# An antibody Fv against a fish CARD domain

The target's chain ends in a methionine, which offers both a flexible hydrophobic side chain and backbone groups for hydrogen bonding. The target is a CARD domain-containing protein from Percomorphaceae, possibly a single domain of it, and the binder is an antibody Fv, numbered sequentially along each chain. Every structure and verdict here was computed from predicted complexes, not measured.

Target: MLLTVYSQFIDRVSEPVLKKLLDKLLEQHVINDQEMESVRSQQSRADKARDVIDTVRRKGSKASSLLIDALCEEDPCLFTELNLM

Starting design: VH: QVQLVQSGGEVKKPGASVKVSCKASGYTSSADILSWVRQAPGQGLEWMGWIIVKVGYTNYEQKFQGRVTMTTDTSTGTAYMELRSLTSDDTAVYYCARRLRLPYQVPTGGALGVWGQGTTVTVSS VL: DIQLTQSPDSLAVSLGERATINCKSSQSLFNSDYGKNALAWYQQKPGQPPKLLIYWASTRASGVPDRFSGSGSGTDFTLTISSLQAEDVAVYYCQQFQDRIMTFGGGTKVDIK

A model of the two together, with the target as the first chain:
Amino acid sequence: MLLTVYSQFIDRVSEPVLKKLLDKLLEQHVINDQEMESVRSQQSRADKARDVIDTVRRKGSKASSLLIDALCEEDPCLFTELNLM
Amino acid sequence: QVQLVQSGGEVKKPGASVKVSCKASGYTSSADILSWVRQAPGQGLEWMGWIIVKVGYTNYEQKFQGRVTMTTDTSTGTAYMELRSLTSDDTAVYYCARRLRLPYQVPTGGALGVWGQGTTVTVSS
Amino acid sequence: DIQLTQSPDSLAVSLGERATINCKSSQSLFNSDYGKNALAWYQQKPGQPPKLLIYWASTRASGVPDRFSGSGSGTDFTLTISSLQAEDVAVYYCQQFQDRIMTFGGGTKVDIK
């Protein structure tokens, strides 16, 4: 599922939304502190977005669905534009 | 398991407003994304809009833009649809319907999997 | 704005025979992100809300009997009831979802001949 929208997510997600997504993913134990620090160390927004979606995809379908839920809450416009409905 | 329970039927005069409620019940954690769909007597289904219940984000069909307001009470997960400036053409059964939910948020192409029982609104002069 | 045209408006089919309902869209319903067509079919009996039968053009919803099948792509779609039962007497609606907008077809009434 996330592979289908991979490039669009990377191209379009904003840095403020990424920060909120990271907070939710940490709270839900989808990512750990080391993975969050890895994302924060990336210099570009696109590299941060890539690190997030790659990390979540490697963790399987349940983790991916939690990212999708978080995106719906934090950027509903982008959520609908990615046809994630 | 999920049921959508709507408020009771109403009789209104032209020019008035109506507000219909829709609440999810059962073991669901939220009402998710709801569409409002109406059906005039003897007629087909007409989509009015949808709302993301948890955050209140809406998208209205152009015909109803300016006359409809969809809202939520996020503390209860209850959705509301208010239609203003009623005419006899607004006499219909009003349904709320939740998008079909599959495991792991697999998209369903906008299919509506659970429907409320309907709320009859009669507009008569 | 996408329009859905159903045909016929009504049909009568003998018990045990095939019923075929068509839905034509004014624009393609193909979703390139998912490789599927965003079309759903609903059954509505008198006094009841609609019930989802088919989504993604050909996927049966949970609990829907095997005699219901959906087919088609792009702009032309078909709902088939392979062996009509008495309880299948209803009005059937197609529904599209594209660009965050939903549209319903006008409905097809199915009766027993």

At the outset, the target's terminal Met85 lay against heavy-chain Ile33 and Trp50 and light-chain Phe97. CDR-H2 covered target residues Cys72 to Thr80, CDR-H3 reached the helix carrying Ser61 to Asp69, and CDR-L1 met both ends of the target chain.

## The heavy-chain loops and the light-chain rim

The first candidate carried heavy-chain I33Y+Y57R+Y104E. Ile33 had rested against the target's Phe79 and Met85, Tyr57 against its Pro76 and Cys77, and Tyr104 against its Ser61 and Lys62. It came out far behind the starting design in the prediction. No reliable pose emerged, so crowding by the tyrosine and poorly placed charges are only guesses.

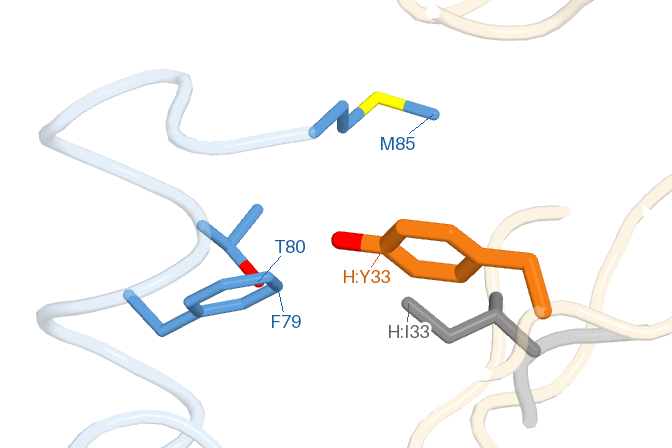
Heavy-chain I33Y near target Phe79, Thr80 and Met85, with the old side chain gray, the new one orange and target residues blue. Each close-up shows one of several predicted models, with close polar atoms joined by dashes; a bond that most other predictions lack is treated as absent in the text.

Next came heavy-chain S30A+Y104G with light-chain R100N. Ser30 had no lasting contact, Tyr104 lay on the target's Ser61 and Lys62, and Arg100 hydrogen-bonded to its Thr80. This candidate came out ahead in the prediction and became the best design so far. Gly104 only grazed the target, Asn100 bonded to the Thr80 backbone, and heavy-chain Arg101 gained a salt bridge to target Asp69. Removing the ring may have let CDR-H3 settle, though no mutation was tested alone.

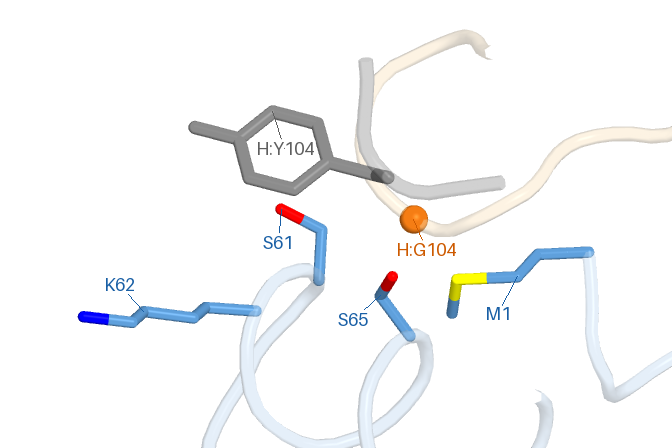
Heavy-chain Y104G beside target Met1, Ser61, Lys62 and Ser65.

Light-chain N31Q+D33N altered Asn31, which brushed the target's Asn83, and Asp33, which hydrogen-bonded to it. The prediction put this candidate level with the best design so far, and it was not kept. Both new amides made only glancing contact, suggesting that the lost bond mattered little.

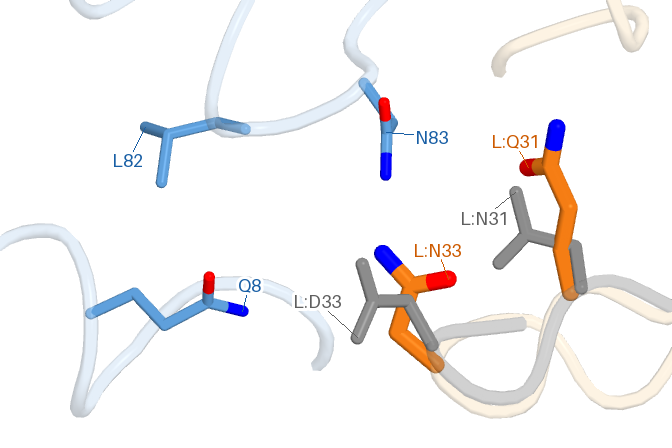
Light-chain D33N and N31Q near target Gln8, Leu82 and Asn83.

## CDR-H3 between the tail and the helix

Heavy-chain T108D+G110K was combined with light-chain N100D. Thr108 had bonded backbone to backbone with the target's Met85, Gly110 had skimmed that residue, and Asn100 had bonded to the target's Thr80 backbone. The candidate fell far behind in the prediction. It had no dependable pose to inspect, but new charges so near the hydrophobic methionine and its terminal carboxylate may have been hard to accommodate.

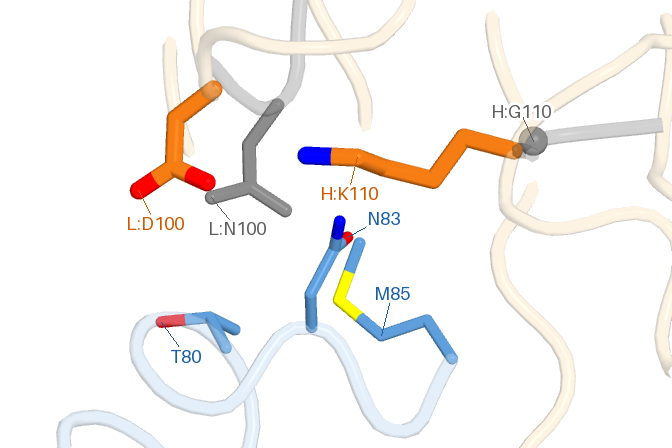
Light-chain N100D and heavy-chain G110K near target Thr80, Asn83 and Met85.

Heavy-chain G104R+T108I replaced the glycine skimming the target's Met1, Ser61, Ser65 and Ile68, and the threonine bonded to its Met85. In the prediction it came out far behind. Arg104 merely brushed Ser61, Ile108 lost the backbone bond, and heavy-chain Gln105 let go of target Ile68 and Asp69. The added bulk may have displaced the loop.

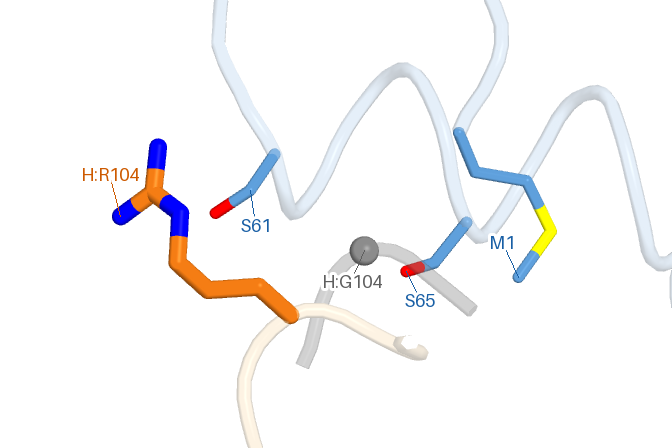
Heavy-chain G104R beside target Met1, Ser61 and Ser65.

In heavy-chain R99T+R101V+G104K, the outgoing Arg99 had lightly touched the target's Asp69, Phe79 and tail, Arg101 had paired with Asp69, and Gly104 had skimmed the helix. This one finished behind in the prediction. Lys104 leaned on target Ser61, but Thr99 and Val101 held no steady contact, and heavy-chain Pro107 left target Leu84. The lost salt bridge and a less pliable loop are both plausible costs.

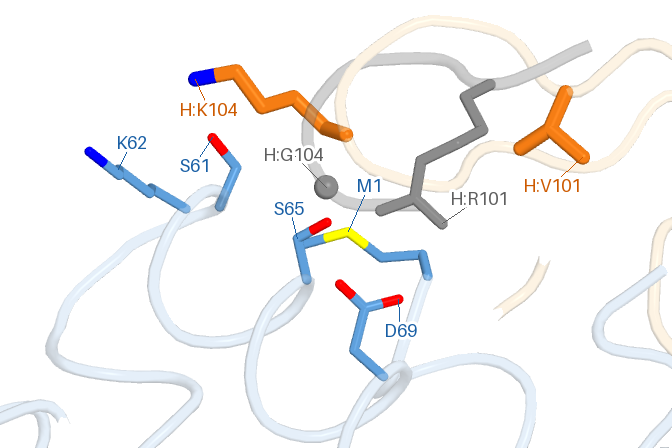
Heavy-chain G104K and R101V near target Met1, Ser61, Lys62, Ser65 and Asp69.

## CDR-L1 and the target's two ends

Heavy-chain Q105G was paired with light-chain Y34F. Gln105 had lain against the target's Ile68 and hydrogen-bonded to its Ser65 backbone and Asp69. Tyr34 had touched target Thr4, Val5 and Asn83 and bonded to the Leu82 and Asn83 backbone. The pair came out ahead in the prediction and was carried forward. Gly105 made only faint contact, while Phe34 nestled against target Leu2, Val5 and Asn83. A plain ring may suit that largely hydrophobic patch, or the glycine may have relaxed CDR-H3.

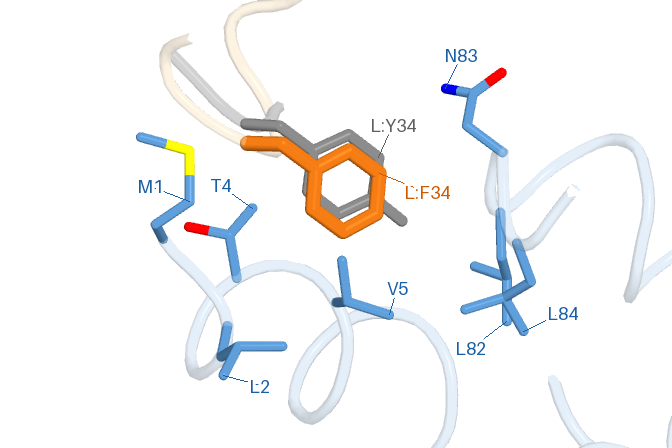
Light-chain Y34F among target Met1, Leu2, Thr4, Val5, Leu82, Asn83 and Leu84.

Another candidate joined heavy-chain I52S to light-chain F34Y+G35L. Ile52 had covered the target's Cys72 and Pro76, Phe34 its Leu2, Val5 and Asn83, and Gly35 nothing consistently. The prediction placed it far behind. Tyr34 regained its backbone bonds but lost Leu2, Ser52 lost Cys72, and Leu35 found no partner. Heavy-chain Trp50 also left target Met85, so weaker hydrophobic packing is a likely cause.

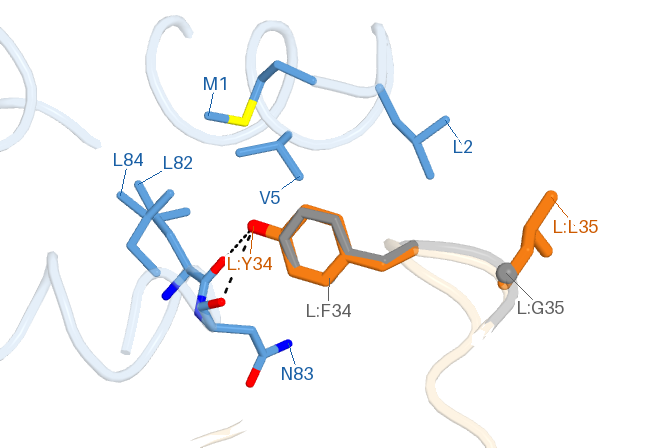
Light-chain F34Y and G35L near target Leu2, Val5, Leu82 and Asn83.

Heavy-chain G104L went in with light-chain D33Y+F34R. Gly104 had grazed the target helix, Asp33 had hydrogen-bonded to target Gln8 and Asn83, and Phe34 had occupied the Leu2 and Val5 patch. This combination landed far behind in the prediction. Tyr33 now met target Leu2, Ile68 and Leu84, Arg34 bonded to the Leu84 backbone, and Leu104 scarcely reached target Lys62. The pose had apparently shifted, and heavy-chain Gly109 lost its backbone bond to target Met85.

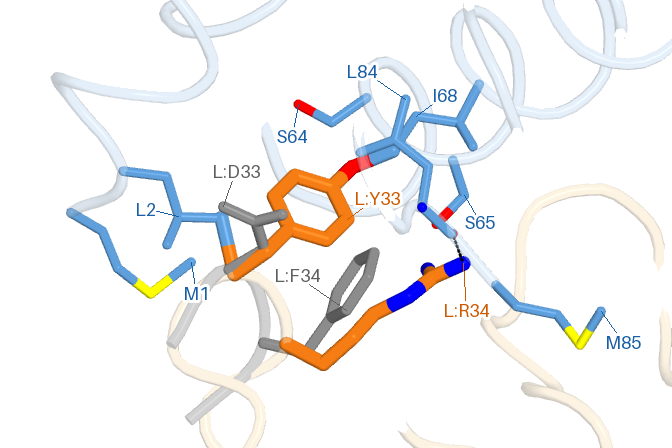
Light-chain D33Y and F34R near target Leu2, Ile68, Leu84 and Met85, with the old binder laid onto the new pose.

Heavy-chain I33V+R101T and light-chain F34G shortened three side chains. Ile33 had touched the target's Phe79 and Met85, Arg101 its Ser65 and Asp69, and Phe34 its Leu2, Val5 and Asn83. The result trailed the best design so far in the prediction. Val33 kept only Met85, and Thr101 and Gly34 had no lasting contacts. Losses spread over several patches probably added up.

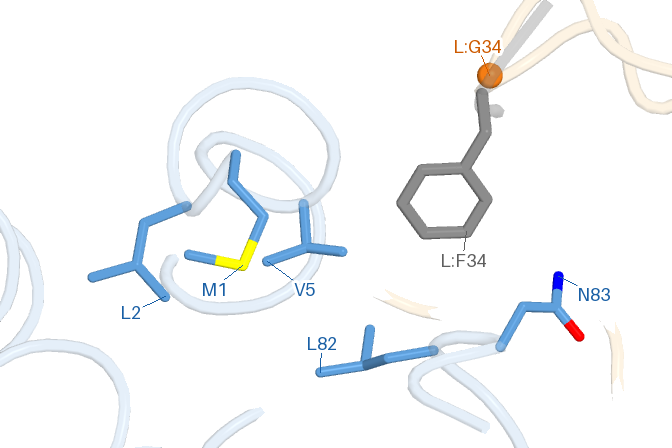
Light-chain F34G near target Met1, Leu2, Val5, Leu82 and Asn83.

## Around the target's Met85 and Asp69

Heavy-chain R99V+G104Q changed Arg99, by then salt-bridged to the target's Asp69, and the helix-skimming Gly104. It came out behind in the prediction. Val99 touched target Met85 and Gln104 touched target Ser61, but light-chain Phe34 slipped off target Val5. A side chain at heavy-chain 104 may have nudged the pose, although its effect cannot be separated from the arginine's removal.

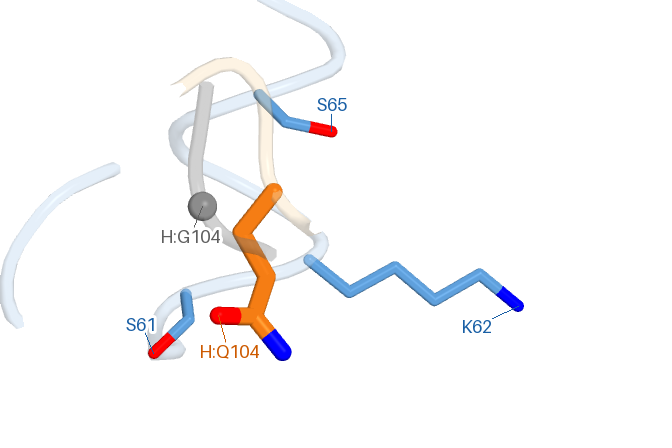
Heavy-chain G104Q beside target Ser61, Lys62 and Ser65.

Light-chain G35I+F97I replaced a glycine with no steady partner and a ring lying on the target's Met85. The prediction left this candidate behind. Ile35 brushed target Leu2 and Ile97 still reached Met85, but heavy-chain Trp50 lost its contact with that methionine. Aromatic faces often cradle methionine well, so the pocket may have loosened, or CDR-L1 may have needed its glycine.

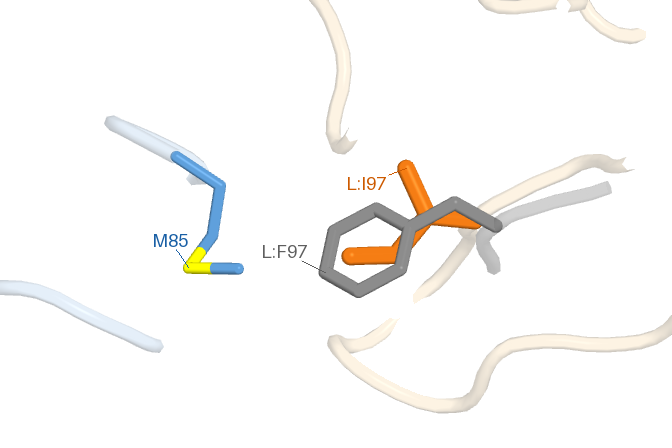
Light-chain F97I beside target Met85.

With heavy-chain W50Y+R99H, the outgoing tryptophan had spanned the target's Thr80 and Met85, and the arginine had paired with its Asp69. This candidate also came out behind in the prediction. Tyr50 kept only Met85, His99 hardly met the target, and heavy-chain Gly109 lost its backbone bond to Met85. The smaller ring may have supported the tail less well.

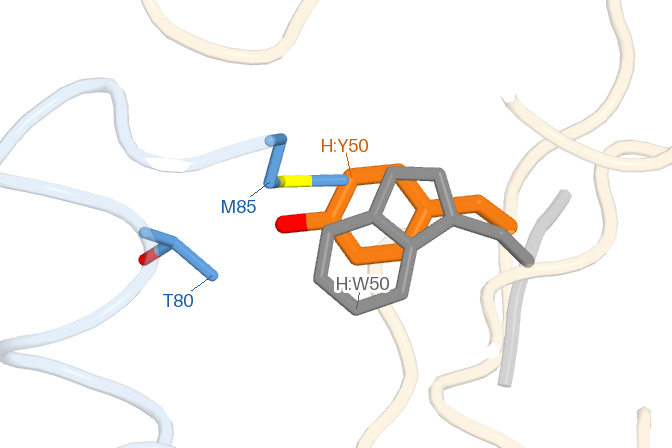
Heavy-chain W50Y beside target Thr80 and Met85.

## The flanks and the tail backbone

Heavy-chain Y57I accompanied light-chain F34K. Tyr57 had rested on the target's Pro76, and Phe34 on its Leu2, Val5 and Asn83. Together they came out far behind in the prediction. Ile57 retained Pro76, while Lys34 kept Asn83 and bonded to the target's Leu82 backbone but abandoned Leu2 and Val5. As with tyrosine and arginine here, a backbone bond seemed a poor trade for hydrophobic cover.

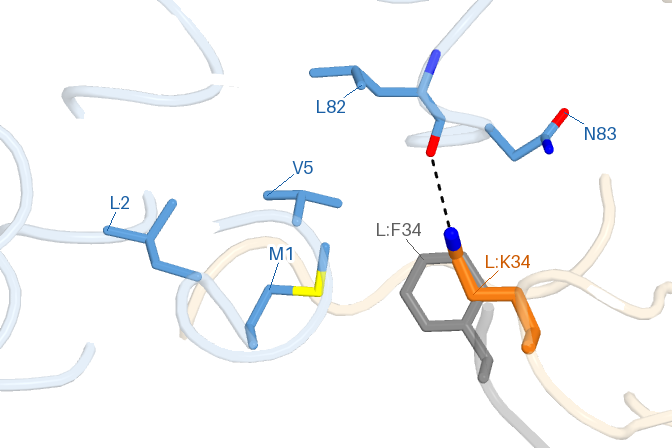
Light-chain F34K near target Met1, Leu2, Val5, Leu82 and Asn83.

Heavy-chain R99M+T108A exchanged an arginine paired with the target's Asp69 and a threonine backbone-bonded to its Met85. The candidate drew level in the prediction and was not adopted. Met99 lay against Met85, Ala108 had no steady contact, and heavy-chain Arg101 and Gly109 lost their bonds to Asp69 and Met85. New packing, including heavy-chain Ile52 against target Phe79, may have compensated, so those polar links did not look indispensable.

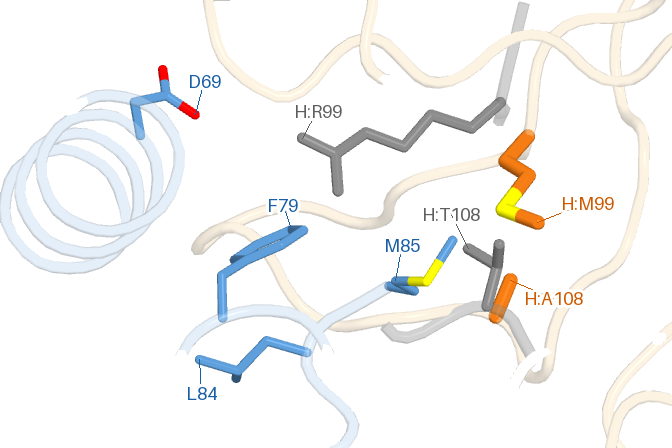
Heavy-chain R99M and T108A near target Asp69, Phe79, Leu84 and Met85.

Heavy-chain T58K+G109A was tried with light-chain N31Q. Thr58 had no steady contact, Gly109 bonded to the target's Met85 backbone, and Asn31 brushed its Asn83. The prediction put this candidate ahead, and it was kept. The new residues behaved much like the old, while heavy-chain Tyr57 regained target Cys77 and light-chain Asp33 and Asn100 each lost a hydrogen bond. Alanine may have stiffened the loop, but the contacts do not explain the gain.

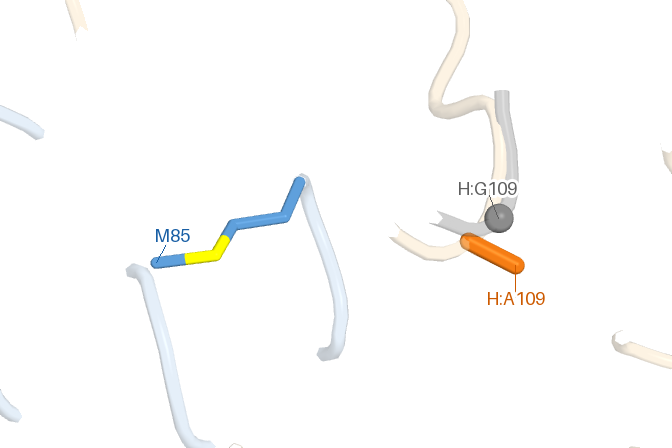
Heavy-chain G109A beside target Met85.

## What the target wants

That candidate was the best overall, far ahead of the start in the prediction and with a confidently modelled interface. It carried heavy-chain S30A+T58K+Y104G+Q105G+G109A and light-chain N31Q+Y34F+R100N.

Final design: VH: QVQLVQSGGEVKKPGASVKVSCKASGYTSAADILSWVRQAPGQGLEWMGWIIVKVGYKNYEQKFQGRVTMTTDTSTGTAYMELRSLTSDDTAVYYCARRLRLPGGVPTAGALGVWGQGTTVTVSS VL: DIQLTQSPDSLAVSLGERATINCKSSQSLFQSDFGKNALAWYQQKPGQPPKLLIYWASTRASGVPDRFSGSGSGTDFTLTISSLQAEDVAVYYCQQFQDNIMTFGGGTKVDIK

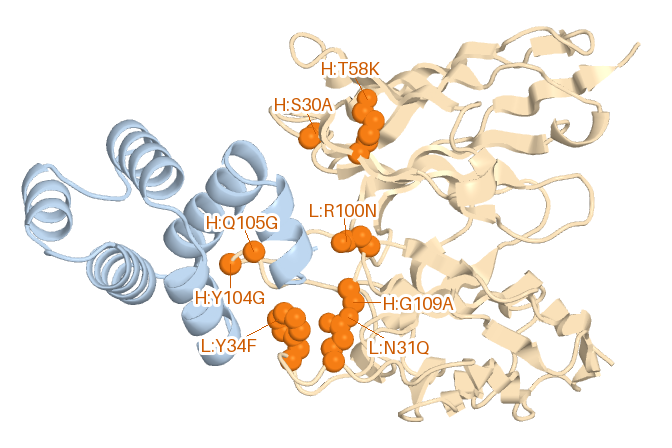
The whole final complex, with the target pale blue, the binder pale orange and side chains that differ from the start as orange spheres.

Mutations always came in groups, so preferences at single positions are inferences. The predictions favor a hydrophobic, aromatic pocket for the target's Met85, built from heavy-chain Ile33 and Trp50 and light-chain Phe97, with heavy-chain Thr108 and Ala109 bonding to its backbone. They favor phenylalanine at light-chain 34 over target Leu2 and Val5, and heavy-chain Ile52 and Tyr57 along target Cys72, Pro76 and Cys77. Along the Ser61 to Asp69 stretch of the target, they favor glycines at heavy-chain 104 and 105, with heavy-chain Arg101 facing Asp69. Heavy-chain Lys54 paired with target Glu73 but was never varied.

The predictions argue against bulky residues at heavy-chain 104 or light-chain 35, charges at light-chain 34 or around heavy-chain 108 to 110, and smaller walls for the methionine pocket. Overall, they favor keeping hydrophobic cover above keeping any particular hydrogen bond.